Interviewer: The target is methionine--tRNA ligase from Bacteria candidate phyla.

Target sequence: MATIDDFHKIEMKVGTIISTEEIEGSDKLLKLKVDFGEESPRQVLSGIKNKVSTEALVGKQFPFVTNLEPRKMMGLESQAMILGAGDGEVFALFNPTNEVPSGTKLK

Starting minibinder: LSARKRTMIRIFKRLFKGFIKQGGNEEYEKDAINIAKALKKMLKNHPKELKKFKKIVKEFRKVAKIFRKLRKLLNQ

Folding the sequences together gives this model.
């Protein structure tokens, strides 16, 4: 059983996706640039390339985990993790019901 | 103007400031250009706001040109 203290170890924030880019040599990974209200956007790699339309992402807000150790994939660094629901054939992302400032904390 | 469009304009302006602070950094420039492309599409049906945003993009391009010229001079 996870405790409330375990939950508080994970930092989640709303990010605004400002651009997407395909990664050469990968049919599943998409490179996102995400604003969290920091000095510069973060680079985020996610295996959602074939699960969503890229036009559905840009300018929209999504929840991300923002305090994981950076992960390297295909020689690129990923600095956050987008939250998704589903496995295999069913997949969905989440949007806030209202726009919030980039970097607004989930709790 | 929608909150989504206002958010993207705010992000563009922040990147413009960061681009200057970082001496014309190419990553900031790439991100700013991508936002500008997306915003021009988003503002297609808002001609007054599109005109205002295009003026900001024009200023960004002037600044980018200055940094390119400065790099040429410093590399001589």
């Amino acid at each position: 059983m996870a405790t409330i203290d375990d939950f508080h170890k994970i930092e989640m924030k709303v990010g605004t996706i400002i651009s997407t880019e395909e990664i050469e040599g990968s049919d599943k990974l998409l490179k996102l640039k995400v604003d969290f209200g920091e000095e510069s956007p973060r680079q985020v790699l996610s295996g959602i390339k074939n699960k969503v339309s890229t036009e559905a992402l840009v300018g929209k807000q999504f929840p991300f985990v923002t305090n994981l150790e950076p992960r390297k994939m295909m020689g690129l660094e990923s600095q956050a993790m987008i939250l998704g629901a589903g496995d295999g054939e069913v997949f969905a992302l989440f949007n806030p019901t209202n726009e919030v400032p980039s970097g607004t904390k989930l709790k | 103007l929608s909150a989504r469009k206002r958010t993207m304009i705010r992000i563009f302006k922040r990147l413009f400031k960061g681009f200057i602070k970082q001496g014309g950094n190419e990553e900031y420039e790439k991100d700013a250009i991508n936002i500008a492309k997306a915003l021009k599409k988003m503002l297609k049906n808002h001609p007054k706001e599109l005109k205002k945003f295009k003026k900001i993009v024009k200023e960004f391009r002037k600044v980018a040109k200055i940094f390119r010229k400065l790099r040429k001079l410093l590399n001589q």

All structures, and all effects on binding, are computed rather than measured.

The first mutant is G18S, at a helix 1 glycine with no stable target contact. What happens?

Designer: Predicted affinity rises, and this becomes the working design. The serine rests against target E39 and hydrogen-bonds to its backbone, a foothold that probably explains the gain. Binder Q22, Y28 and D31 also add contacts along that target loop.

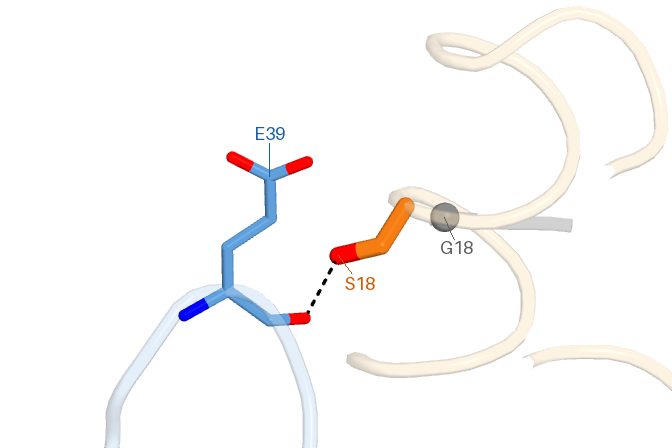
G18S beside target E39, with the old side chain gray, the new one orange and target residues blue. Throughout, dashed lines are the polar contacts of just the one model drawn; a bond that most other predictions lack is treated as absent in the text.

Interviewer: And I56L, at a helix 3 residue that stays off the target?

Designer: It is predicted to be neutral, so I56 stays. Leucine is chemically similar and also makes no lasting contact, though binder Q22 stops resting against target E39.

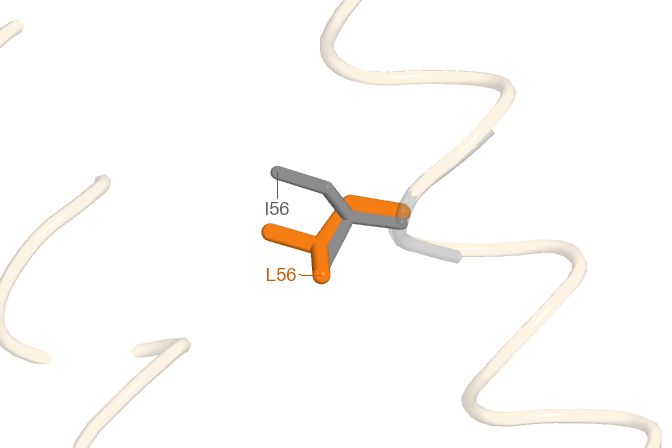
I56L, with no target residue near enough to show.

Interviewer: Binder A38, in helix 2, just grazes target V58. How does A38L fare?

Designer: It is predicted to weaken binding and is dropped. Leucine does settle against target V58, but binder Q22 loses its packing with target E39. I56L tolerates that same loss, so the contacts leave this unexplained.

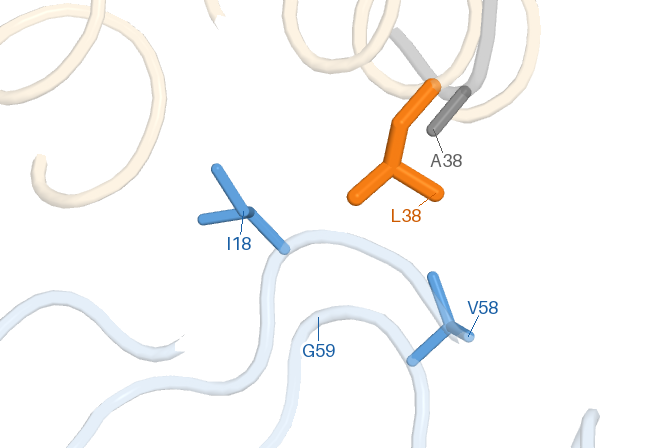
A38L with target I18, V58 and G59.

Interviewer: In helix 1, binder R4 hydrogen-bonds to the backbone of target V58 and lies against G59 and K60, while its own backbone bonds to target E99. What about R4F?

Designer: Predicted affinity falls sharply, so R4 stays. The mutant cannot be placed reliably on the target. Phenylalanine's side chain cannot donate a hydrogen bond, which may be the problem.

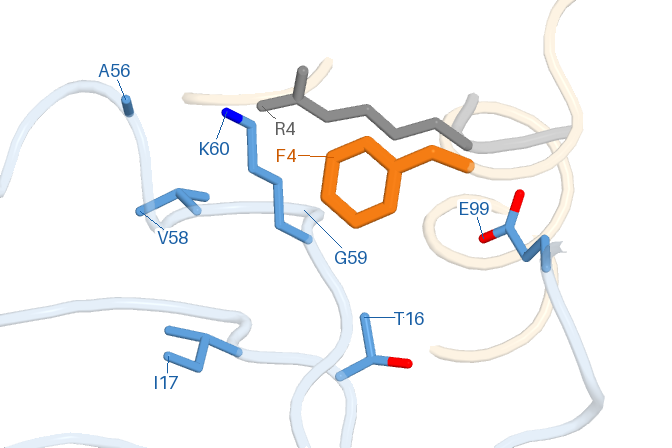
R4F laid onto the working design's pose, with target V58, G59, K60 and E99.

Interviewer: Binder Y28, in helix 2, touches and hydrogen-bonds to target S40. What does Y28L do?

Designer: It is predicted to strengthen binding and joins the working design. Leucine still touches target S40, which now hydrogen-bonds to binder Q22. Binder K21 gains a salt bridge with target E39, while S18 and Q22 give up some contact with that glutamate. The smaller side chain may let its polar neighbours rearrange favorably.

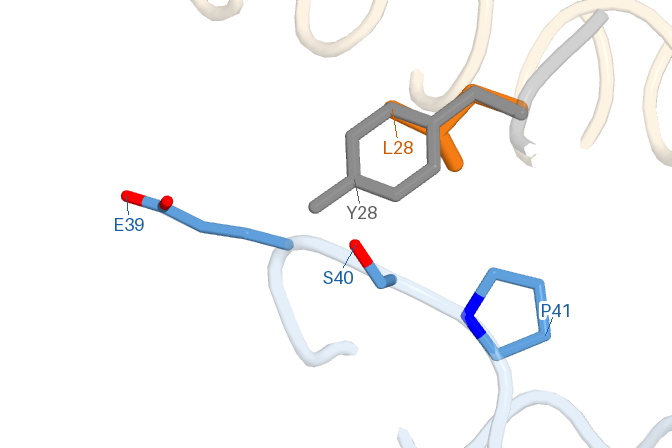
Y28L with target E39, S40 and P41.

Interviewer: Binder R4 now bonds to the backbones of target E55 and V58, still lying against G59 and the similarly charged K60. How does R4F do in this background?

Designer: It is predicted to bind far worse and is rejected. The ring touches only target K60. Arginine's hydrogen bonding seems to outweigh any repulsion from that lysine.

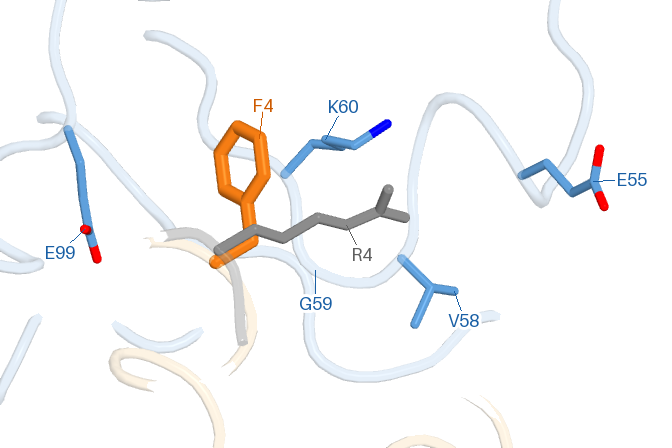
R4F with target E55, V58, G59, K60 and E99.

Interviewer: Binder D31, in helix 2, forms a salt bridge with target K33 and touches I18 and P41. And D31E?

Designer: Predicted affinity falls steeply, so aspartate remains. Glutamate keeps the bridge and the P41 contact, but leans on target K33 instead of I18. Binder K30 loses its bridge to target E21, and binder N34 leaves target S19. The extra length may shift helix 2.

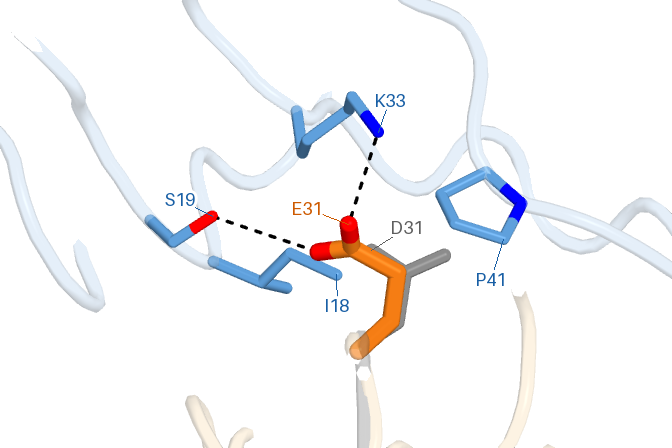
D31E with target I18, S19, K33 and P41.

Interviewer: Its binder neighbour A32 has no persistent target contact. What comes of A32L?

Designer: The substitution is predicted to be beneficial and is carried forward. Leucine stays off the target too, so its effect is presumably indirect, perhaps through packing within the binder. Binder Q22 gains a bond to the backbone of target E39, and binder L28 moves from target S40 to P41. The binder's K30 and N34 contacts vanish here as well, so their loss alone is unlikely to explain D31E.

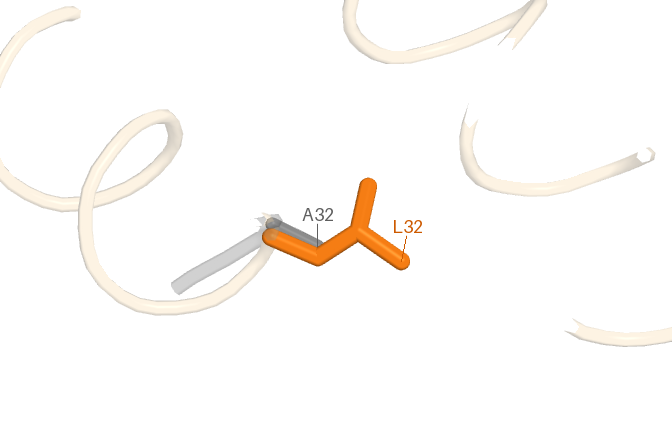
A32L, with no target residue in range.

Interviewer: Binder I11, in helix 1, sits against target T16, I18 and D35. What about I11S?

Designer: Predicted affinity holds about level, and the working design keeps I11. Serine hydrogen-bonds to target D35, and binder T7 meets target T16, possibly offsetting the lost packing.

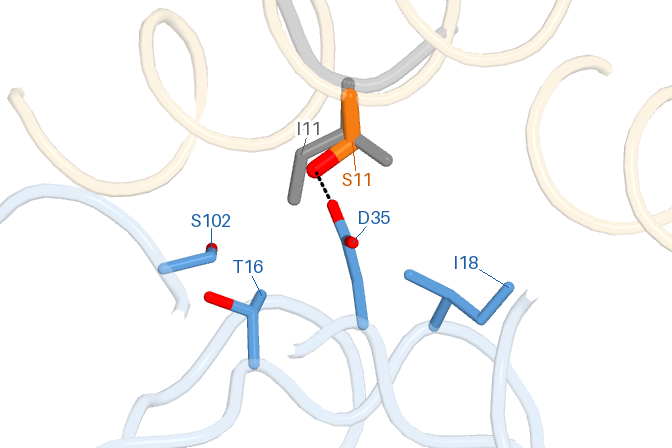
I11S with target T16, I18, D35 and S102.

Interviewer: L39A trims a helix 2 residue with no lasting target contact. Does it matter?

Designer: It is predicted to be neutral and is not kept. Alanine also stays clear, and binder L28 loses contact with target P41 at no apparent cost.

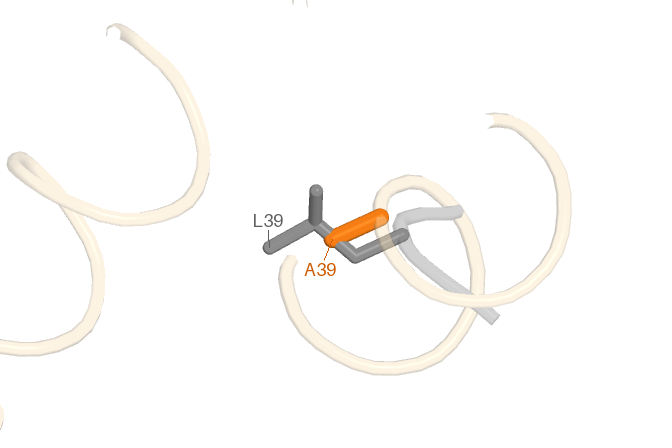
L39A, with no target residue close enough to draw.

Interviewer: Binder M8, in helix 1, rests on target I18 and G59. How about M8L?

Designer: The mutant is predicted to bind about as well, and M8 stays. Leucine reaches only target G59, suggesting that contact with I18 is dispensable here.

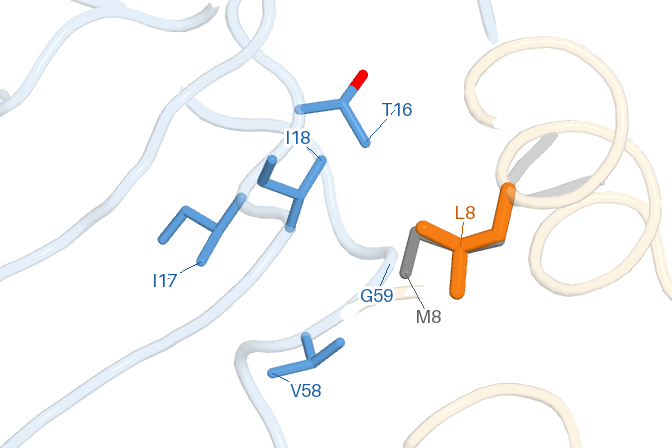
M8L with target T16, I17, I18, V58 and G59.

Interviewer: L74K puts a charge on helix 3, where the leucine doesn't engage the target. The result?

Designer: Little changes in predicted affinity, probably because lysine doesn't engage it either. The working design retains L74.

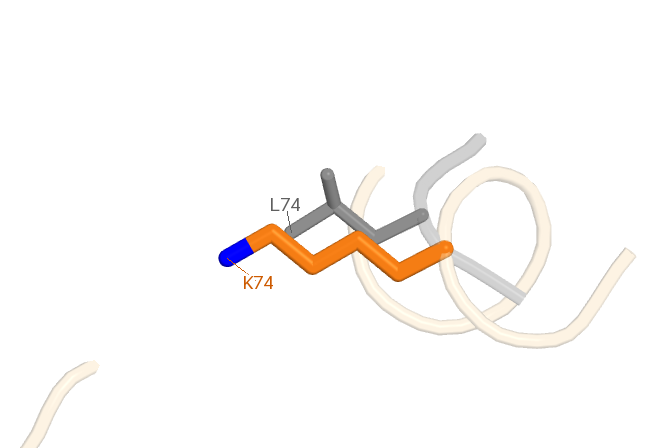
L74K, with no target residue nearby.

Interviewer: Binder L15, in helix 1, lies against target P41. What does L15R do?

Designer: It is predicted to be strongly deleterious and is discarded. No trustworthy bound arrangement emerges, so there are no contacts to interpret. A long, charged side chain plausibly fits poorly against the nonpolar proline ring.

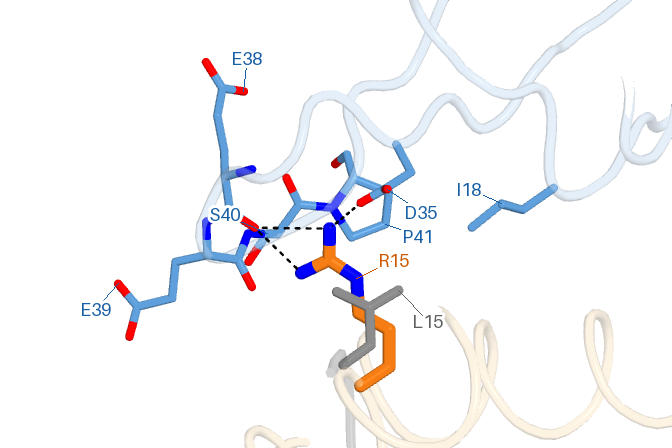
L15R with target I18, D35 and the E38 to P41 loop.

Interviewer: K5E reverses a helix 1 charge that has no regular partner on the target. What follows?

Designer: Predicted binding is essentially unchanged, and K5 stays. Glutamate finds no partner either, so charge here seems unimportant.

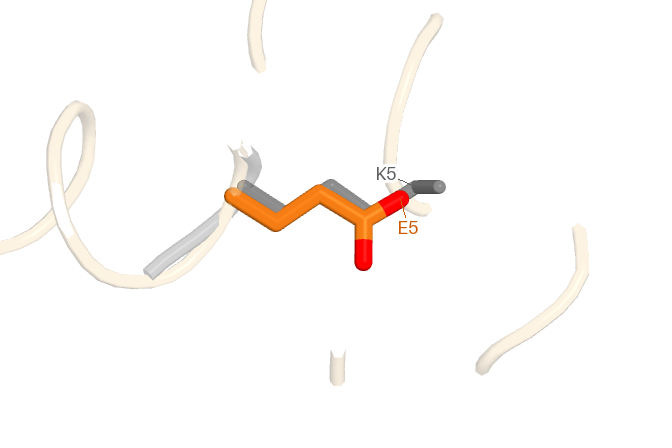
K5E, with no target residue close enough to appear.

Interviewer: Binder D31 now pairs with target K33 and touches P41. And D31L?

Designer: It is predicted to weaken binding greatly and is left out. Leucine contacts target I18, K33 and P41 but cannot form a salt bridge, and binder E27 loses its own bridge to K33. Together with D31E, this suggests the position needs both negative charge and short reach.

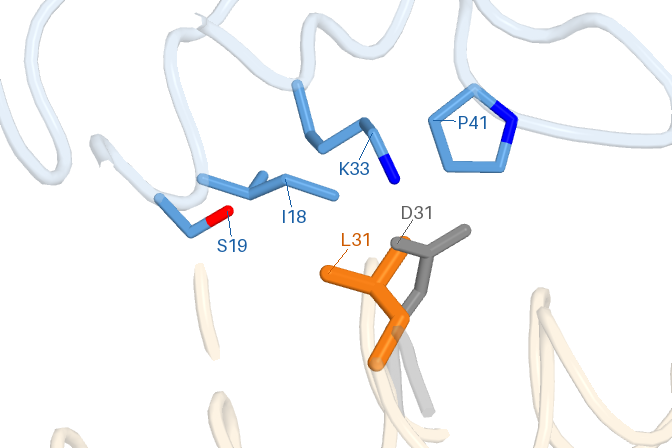
D31L with target I18, S19, K33 and P41.

Interviewer: Back at binder L15, resting on target P41, how does L15H fare?

Designer: Predicted affinity falls a long way, so leucine stays. Histidine touches target S40 and P41 and hydrogen-bonds to D35 and the E39 backbone. Meanwhile binder Q22 loses its bond to that backbone, and binder M42 parts from target V58. As with arginine, burying a polar group may cost more than it returns.

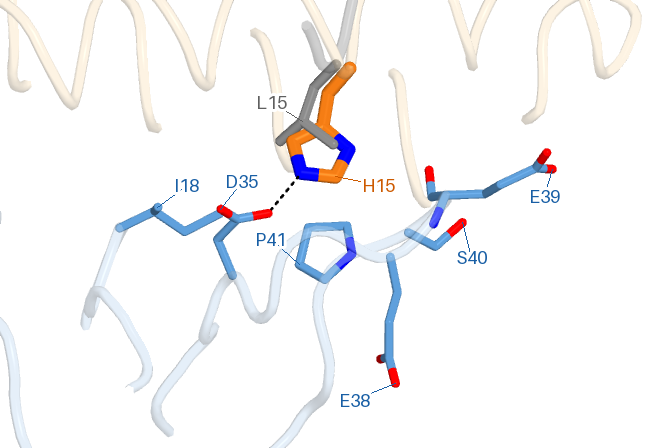
L15H with target I18, D35 and the E38 to P41 loop.

Interviewer: Which design ranks highest overall?

Designer: The one carrying G18S+Y28L+A32L, which is predicted to bind far better than the start.

Its sequence: LSARKRTMIRIFKRLFKSFIKQGGNEELEKDLINIAKALKKMLKNHPKELKKFKKIVKEFRKVAKIFRKLRKLLNQ

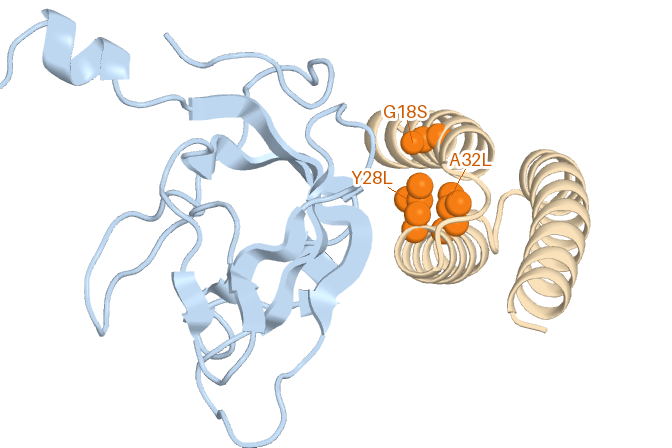
The final complex, target pale blue and binder pale orange, with the G18S+Y28L+A32L side chains as orange spheres.

Interviewer: What does this target want from a binder?

Designer: The predictions most clearly favor arginine at binder position 4, hydrogen-bonding to the backbone of target V58; nonpolar leucine at 15, against target P41; and short, acidic aspartate at 31, paired with target K33. They also favor serine at 18 and leucine at 28 along the target's E39 to P41 loop, with leucine at 32 apparently helping indirectly. Binder R14 and E27 form modelled salt bridges to target D35 and K33 respectively, though no mutant tests them directly.

Binder positions 8 and 11 tolerate the substitutions tried, as do 5, 39, 56 and 74 outside the interface. The predictions argue against phenylalanine at 4, arginine or histidine at 15, glutamate or leucine at 31, and leucine at 38, even where the replacement makes new contacts.